Scientist: The binder covers a face of the HPr-rel-A system PqqD family peptide chaperone from Massilia, made of several strands, their loops and part of a helix.

The target is: MEAGDTWYLRPGQHLQYHGWDDEYLVYNDLSGDTHLLGAPAIEILLALKPASATRQALMALLKAEFDIDDVELEEETDALLEQMKRLYLVDTIAC

The starting minibinder is: SKVKTLSSIGGSNNAKEAIKAFARILERALKEGALNMPEEDLERAIEFLKALEESPLDEEEIEKIAKKYGFELIDADEEDGTLTIRLRPLN

Folding the sequences together gives this model.
């Protein structure tokens, strides 16, 4: 993954967010897609809601909010973003 | 009818535990009226997930259960801590 990649919410979604006891439900009421997500995925969605963000900005967000080992941060961030991309929640533009 | 995706990221390394968590949180959403999903559709999804809790999780069995609850199974996948089940409502 390139350090300059820009990530954004996929267009054409209308997402409802609900959390109970650290479990988060994201429902797309246009598609009917329903996602059970953990806190890191929710933080990414919330960060991307107002504007796109670089991969490095998202890494910094996750480091600031969660106890992720610096050695593992890049790999865990990339894995989460790819999972979310496969679910059509986010997408990327390579720079 | 559109394909609908049920998915779970992280949390559990076990598909059964992910399914149990999903069913539990959808039941809570139903009780609280929290989603803009028709109650009938939400109830059907909950019953489908509860049936999966009690069955082998191979594709053939998931397909059988999906049909019972009015869905065609398009795909079921578990990869890198992500569970995905794609369903098409039967007319």
């Amino acid at each position: 993954m390139e350090a300059g990649d820009t990530w954004y919410l996929r267009p054409g979604q209308h997402l409802q967010y609900h959390g109970w006891d650290d479990e988060y439900l994201v429902y797309n009421d246009l598609s009917g897609d329903t996602h059970l997500l953990g806190a890191p995925a929710i933080e990414i969605l919330l960060a991307l809601k107002p504007a796109s963000a670089t991969r490095q900005a998202l890494m910094a967000l996750l480091k600031a909010e969660f106890d992720i080992d610096d050695v593992e941060l890049e790999e865990e961030t990339d894995a989460l973003l790819e999972q979310m991309k496969r679910l059509y929640l986010v997408d990327t533009i390579a720079c | 009818s559109k394909v609908k995706t049920l998915s779970s990221i992280g949390g559990s390394n076990n598909a059964k535990e992910a399914i149990k968590a999903f069913a539990r949180i959808l039941e809570r959403a139903l009780k609280e009226g929290a989603l803009n999903m028709p109650e009938e559709d939400l109830e059907r999804a909950i019953e489908f997930l509860k049936a999966l809790e009690e069955s082998p999780l191979d594709e053939e069995e998931i397909e059988k259960i999906a049909k019972k609850y009015g869905f065609e199974l398009i795909d079921a996948d578990e990869e890198d801590g992500t569970l995905t089940i794609r369903l098409r409502p039967l007319n």

How do they meet?

Colleague: The binder's first strand pairs with target T34 and L36, its first helix lies over target W20 and L25, and the following loop reaches target H18 and Y27. These structures, like every change in binding we discuss, are computed rather than measured.

Scientist: Each step mutates the best design so far. What does N36H do in that binder loop?

Colleague: It is predicted to be tolerated, with no gain. Histidine keeps the backbone hydrogen bond to target Q16 and rests against that residue, but loses the bond to target D29, which therefore seems dispensable. The starting design stays.

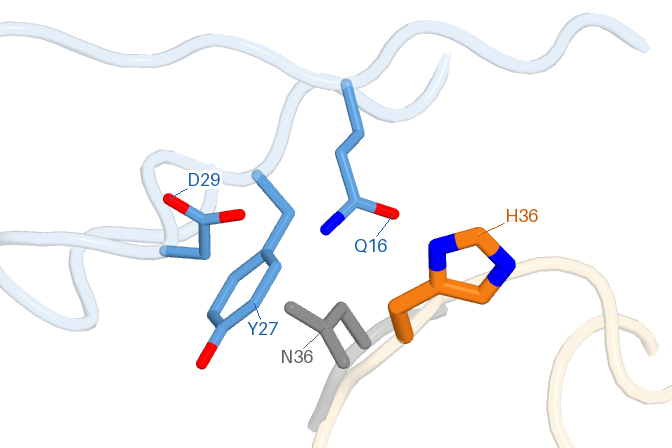
N36H near target Q16, Y27 and D29, with the old side chain gray, the new one orange and target residues blue. The close-ups each come from a single predicted structure, whose polar contacts are dashed; the text follows the consensus of the predictions, so the two can differ.

Scientist: And G10L+M37P+E54Y, in two loops and the second helix?

Colleague: Predicted affinity holds level, so these are left behind. Binder positions 10 and 54 make no lasting target contact before or after. Proline gives up methionine's contact with target Y27, at no evident cost in this combination.

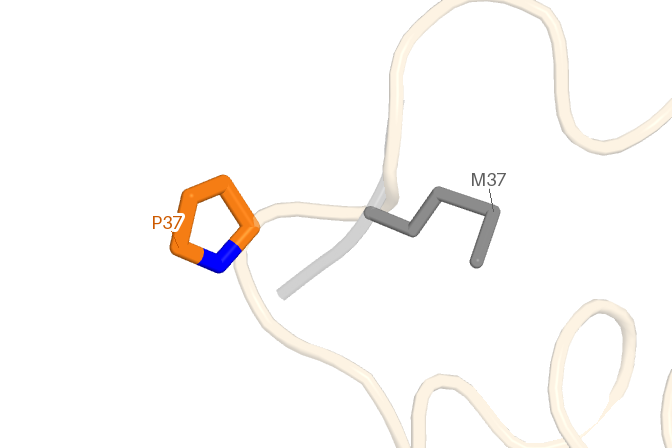
M37P, with the old binder overlaid on the new pose and no target residue near enough to draw.

Scientist: What about R28K in the first helix?

Colleague: The mutation is predicted to be tolerated, though it is not kept. Lysine still lies against target W20 but loses the salt bridge to target D21. The long side chain beside the ring may matter more than the charge pair.

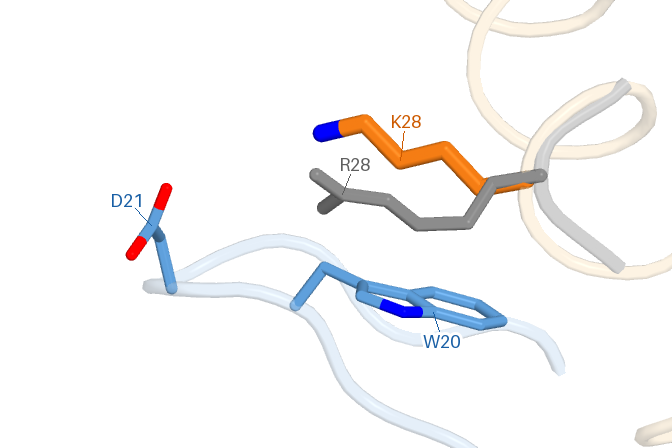
R28K with target W20 and D21.

Scientist: How does S7T+L35M+T82S fare, in the first strand, the loop and the third strand?

Colleague: Predicted affinity falls. Threonine keeps the strand pairing but loses serine's hydrogen bond to target H35, and binder S82 loses the bond to target Q83. Methionine touches more of the target than leucine did, yet the neighboring binder A34 and N36 lose hydrogen bonds. No single mutation can be blamed.

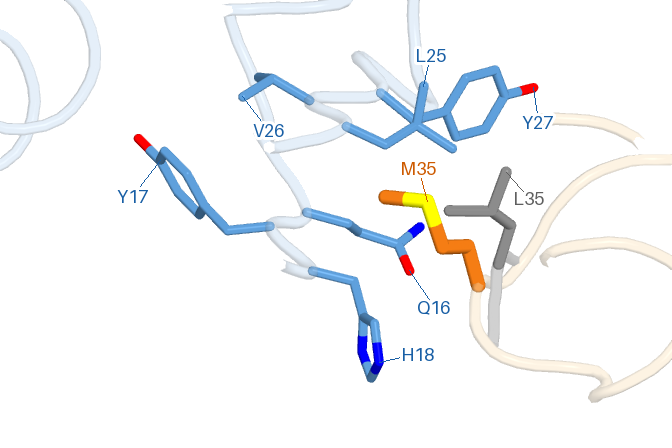
L35M among target Q16, Y17, H18, L25, V26 and Y27.

Scientist: Back in the first helix, what of I25T?

Colleague: Predicted affinity is about unchanged, and isoleucine stays. Threonine still meets target W20, L25 and L36, and now hydrogen bonds to target E23. That bond may offset the smaller nonpolar surface.

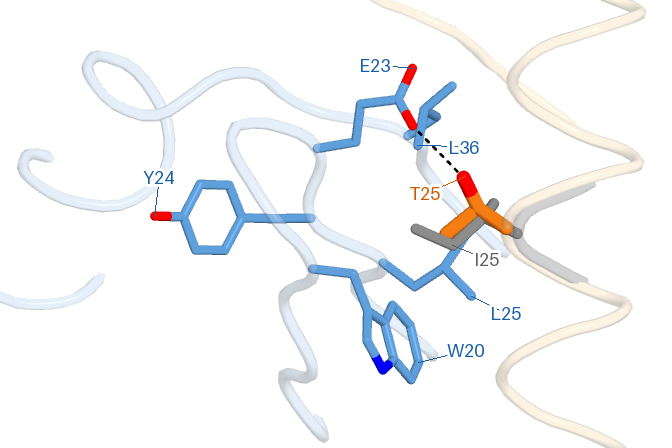
I25T with target W20, E23, Y24, L25 and L36.

Scientist: And R24Y+L35R+G81E, in the first helix and two loops?

Colleague: That is predicted to be severely damaging. The binder cannot be placed reliably, so its new contacts are unknown. Tyrosine cannot form arginine's salt bridge to target E23, and position 35 takes a charge where leucine nestled among target H18, L25 and Y27. Either could hurt, as could replacing the flexible G81, which had no regular target contact.

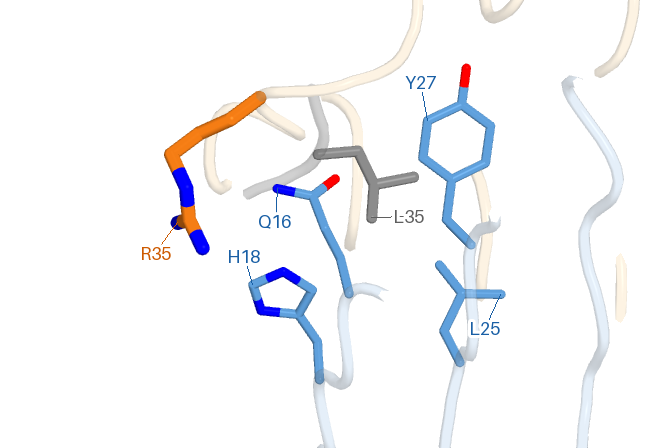
L35R, with the variant overlaid on the earlier pose, near target Q16, H18, L25 and Y27.

Scientist: What happens with K4H+E32K+G81S, in the first strand, first helix and a loop?

Colleague: Predicted affinity falls sharply. Histidine only grazes target G32, where lysine sat snugly, and serine merely brushes target Q83. Binder K32 loses glutamate's hydrogen bond and most of its contact with target W20. Backbone bonds to target D33 and Q16 also go, so the loss looks spread across the interface.

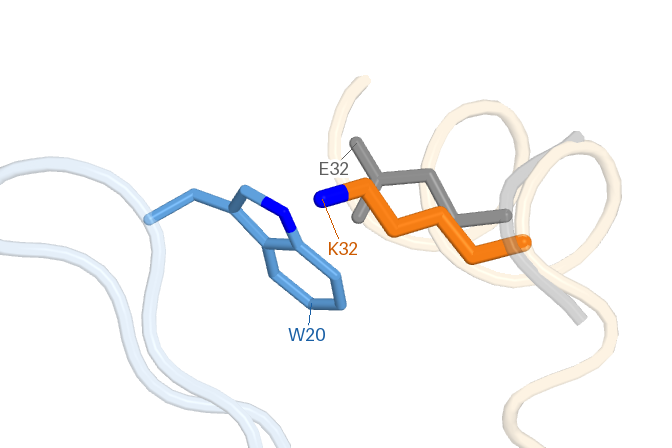
E32K beside target W20.

Scientist: Take L6V+R28Y+L35I, in the first strand, first helix and loop.

Colleague: The combination is predicted to be damaging. Binder position 6 stays marginal to target T34, and isoleucine keeps leucine's partners. Tyrosine meets target W20 without the salt bridge to target D21, but lysine lost that harmlessly. Binder E32 also leaves W20, perhaps displaced by the new ring, though the cause is not isolated.

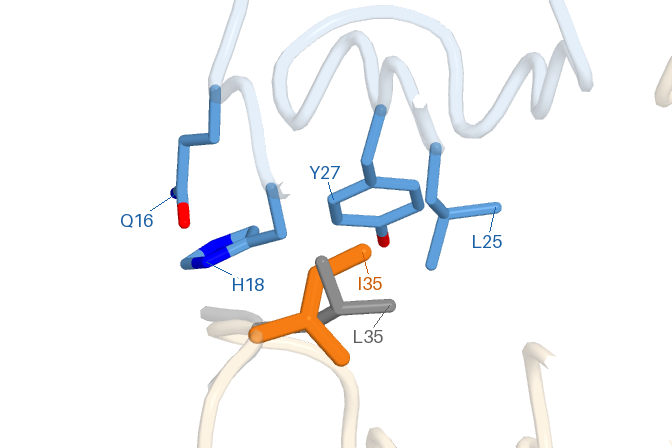
L35I with target Q16, H18, L25 and Y27.

Scientist: How about K4Q+I25F+R86L, in the first strand, first helix and third strand?

Colleague: There is a large fall in predicted affinity. Glutamine keeps the contact with target G32, and binder position 86 had little contact to lose. Phenylalanine no longer meets target L25, while binder R24 and E32 lose their bonds to target E23 and W20. Since threonine fit at 25, the ring may be too bulky, though it did not come alone.

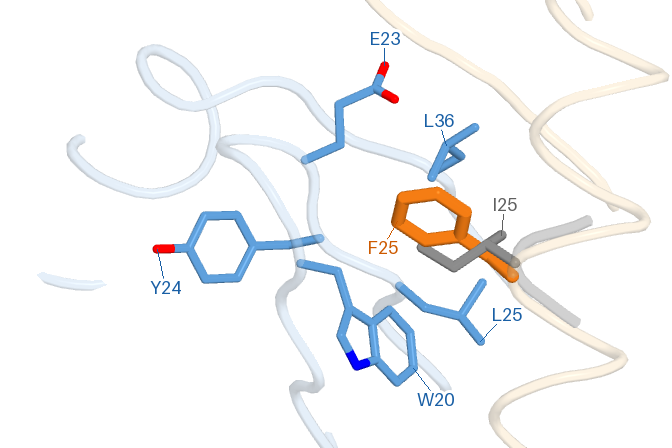
I25F with target W20, E23, Y24, L25 and L36.

Scientist: And R28K+E32A+A34G, around the end of the first helix?

Colleague: These are predicted to be tolerated, without improving on the best design so far. Lysine stays against target W20, alanine scarcely reaches it, and glycine only skims target Q16 and H18. So losing binder E32's bond to W20 probably cannot explain the earlier falls by itself.

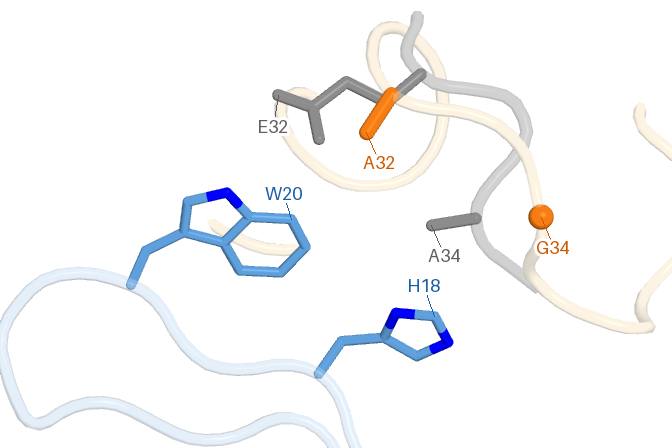
A34G and E32A near target H18 and W20.

Scientist: What does I9L do in the first strand?

Colleague: It leaves predicted affinity much as it was, and is not adopted. Leucine keeps the backbone pairing with target L36 and the contacts with target L37, Q83 and L87, trading target M84 for L80. This largely nonpolar patch seems to accept either shape.

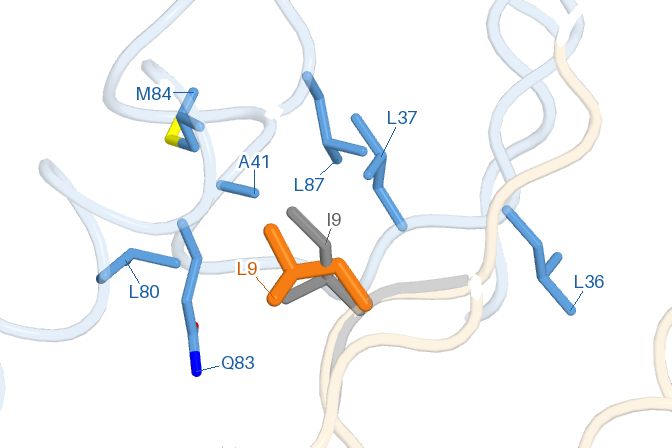
I9L among target L36, L37, A41, L80, Q83, M84 and L87.

Scientist: Consider L6I+L26P+E79K, in the first strand, first helix and second strand.

Colleague: The set is predicted to be very damaging, and no trustworthy pose emerges. Binder L6 and E79 had little or no target contact, whereas L26 lay against target L25. Proline lacks the backbone amide hydrogen a helix needs, making it a plausible but unproven culprit.

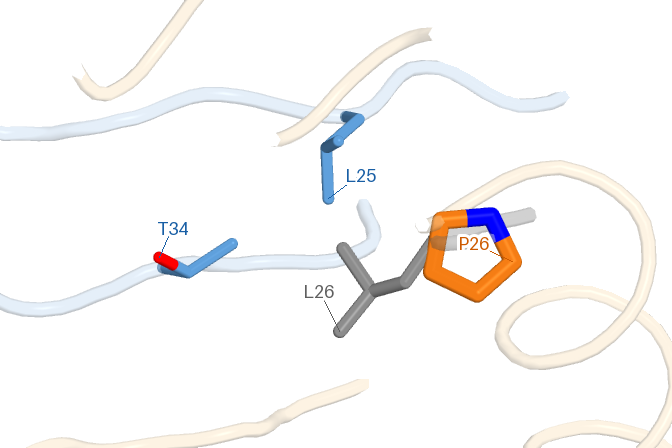
L26P near target L25 and T34.

Scientist: And L6V+L26I+R28F, in the first strand and first helix?

Colleague: Predicted affinity falls steeply, and the binder's position is uncertain. Isoleucine branches close to the backbone, which may suit the helix over target L25 poorly. Phenylalanine replaces a flexible, charged chain beside target W20 and D21 with a rigid ring. Valine at binder position 6 also appeared in an earlier loss, so the effects cannot be separated.

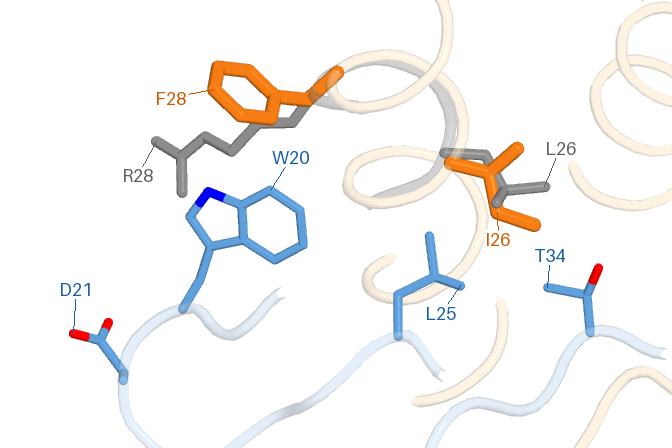
R28F and L26I with target W20, D21, L25 and T34.

Scientist: What about L42F in the second helix?

Colleague: Predicted affinity rises. Leucine made no sustained target contact, but phenylalanine reaches target Y27 and T34, probably filling a gap. Binder P38 now meets Y27 too, and binder L35 gains target Q16 and Y17. Hydrogen bonds to target H18 and D29 disappear, apparently outweighed by the closer fit. This becomes the best design so far.

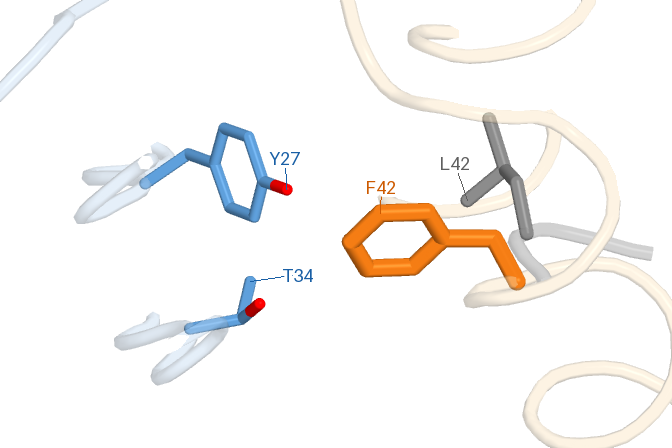
L42F with target Y27 and T34.

Scientist: On that design, what does L26M+N36D+K68E do, in the first helix, loop and third helix?

Colleague: It is predicted to be advantageous, and all three mutations carry forward. Methionine keeps the contact with target L25, which binder F22 now joins. Aspartate bonds to target Q16 through the backbone, where asparagine also made a hydrogen bond, and position 68 stays off the interface. An unbranched chain at 26 may ease the fit, but these modest shifts do not show which mutation helps.

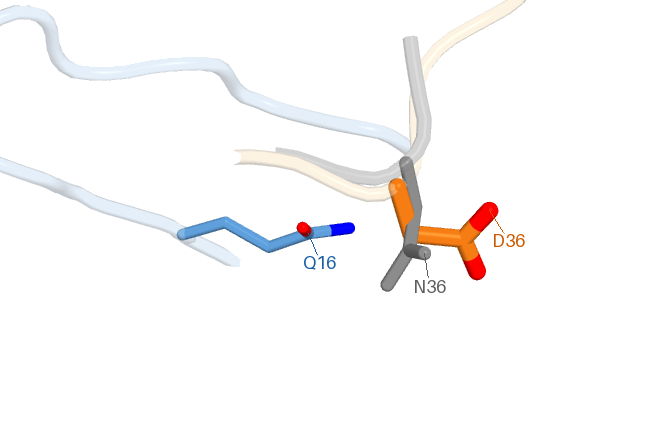
N36D beside target Q16.

Scientist: How does A29M+E32D+R86S fare, in the first helix and third strand?

Colleague: It is predicted to be highly damaging, and the binder docks differently. Methionine meets target H18 where alanine met W20, aspartate loses glutamate's hold on W20, and serine, replacing a peripheral arginine, bonds to target H35. Methionine may be too large for alanine's space, though the others could contribute.

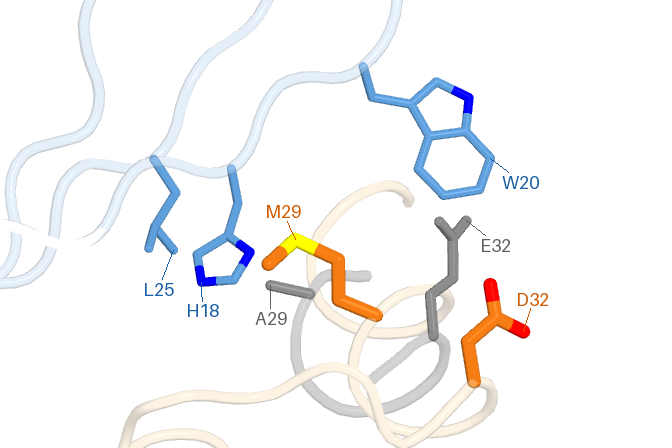
A29M and E32D with target H18, W20 and L25.

Scientist: And L35A in the loop?

Colleague: Predicted affinity falls a long way. Leucine lay against target Q16, Y17 and L25, whereas alanine keeps no stable contact, and binder D36 loses its backbone bond to Q16. As this mutation stands alone, it suggests that leucine anchors the loop.

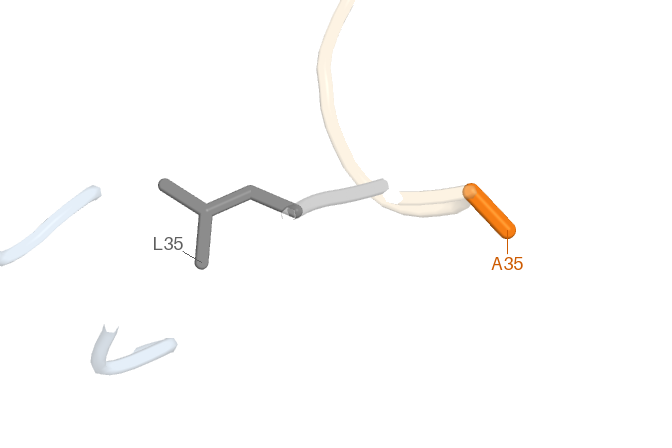
L35A, with the old binder overlaid on the new pose and no target residue within drawing range.

Scientist: Which design comes out best overall?

Colleague: The one carrying L26M+N36D+L42F+K68E, with higher predicted affinity than the start and a confidently modelled interface.

Its sequence is: SKVKTLSSIGGSNNAKEAIKAFARIMERALKEGALDMPEEDFERAIEFLKALEESPLDEEEIEKIAKEYGFELIDADEEDGTLTIRLRPLN

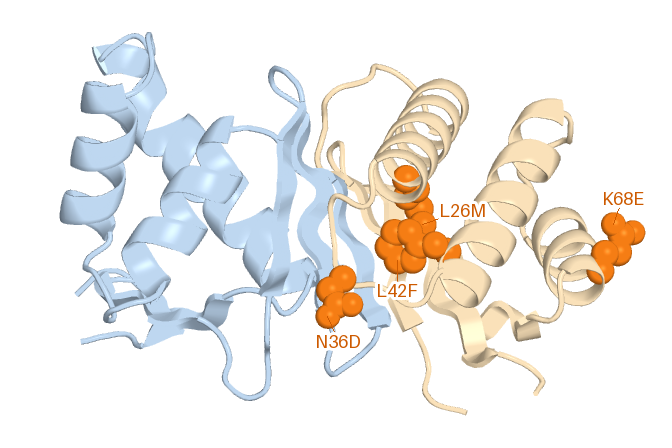
The final complex, with the target pale blue, the binder pale orange and side chains that differ from the start as orange spheres.

Scientist: So what does this target want from a binder?

Colleague: The predictions favor a strand paired with target T34 and L36, with binder S7 bonding to target H35 and isoleucine or leucine at 9 against the target's helix. Over target W20 and L25, they favor isoleucine or threonine at binder position 25, methionine or leucine at 26, arginine or lysine at 28, and a small residue at 29. The clearest preferences are leucine at 35, since every variant replacing it fares worse, and phenylalanine at 42 against target Y27. Bonds to target D21 and D29 look optional. The predictions argue against shrinking 35 and, less firmly because these came in combinations, against charge there, rings at 25 or 28, proline or isoleucine at 26, and lysine or aspartate at 32.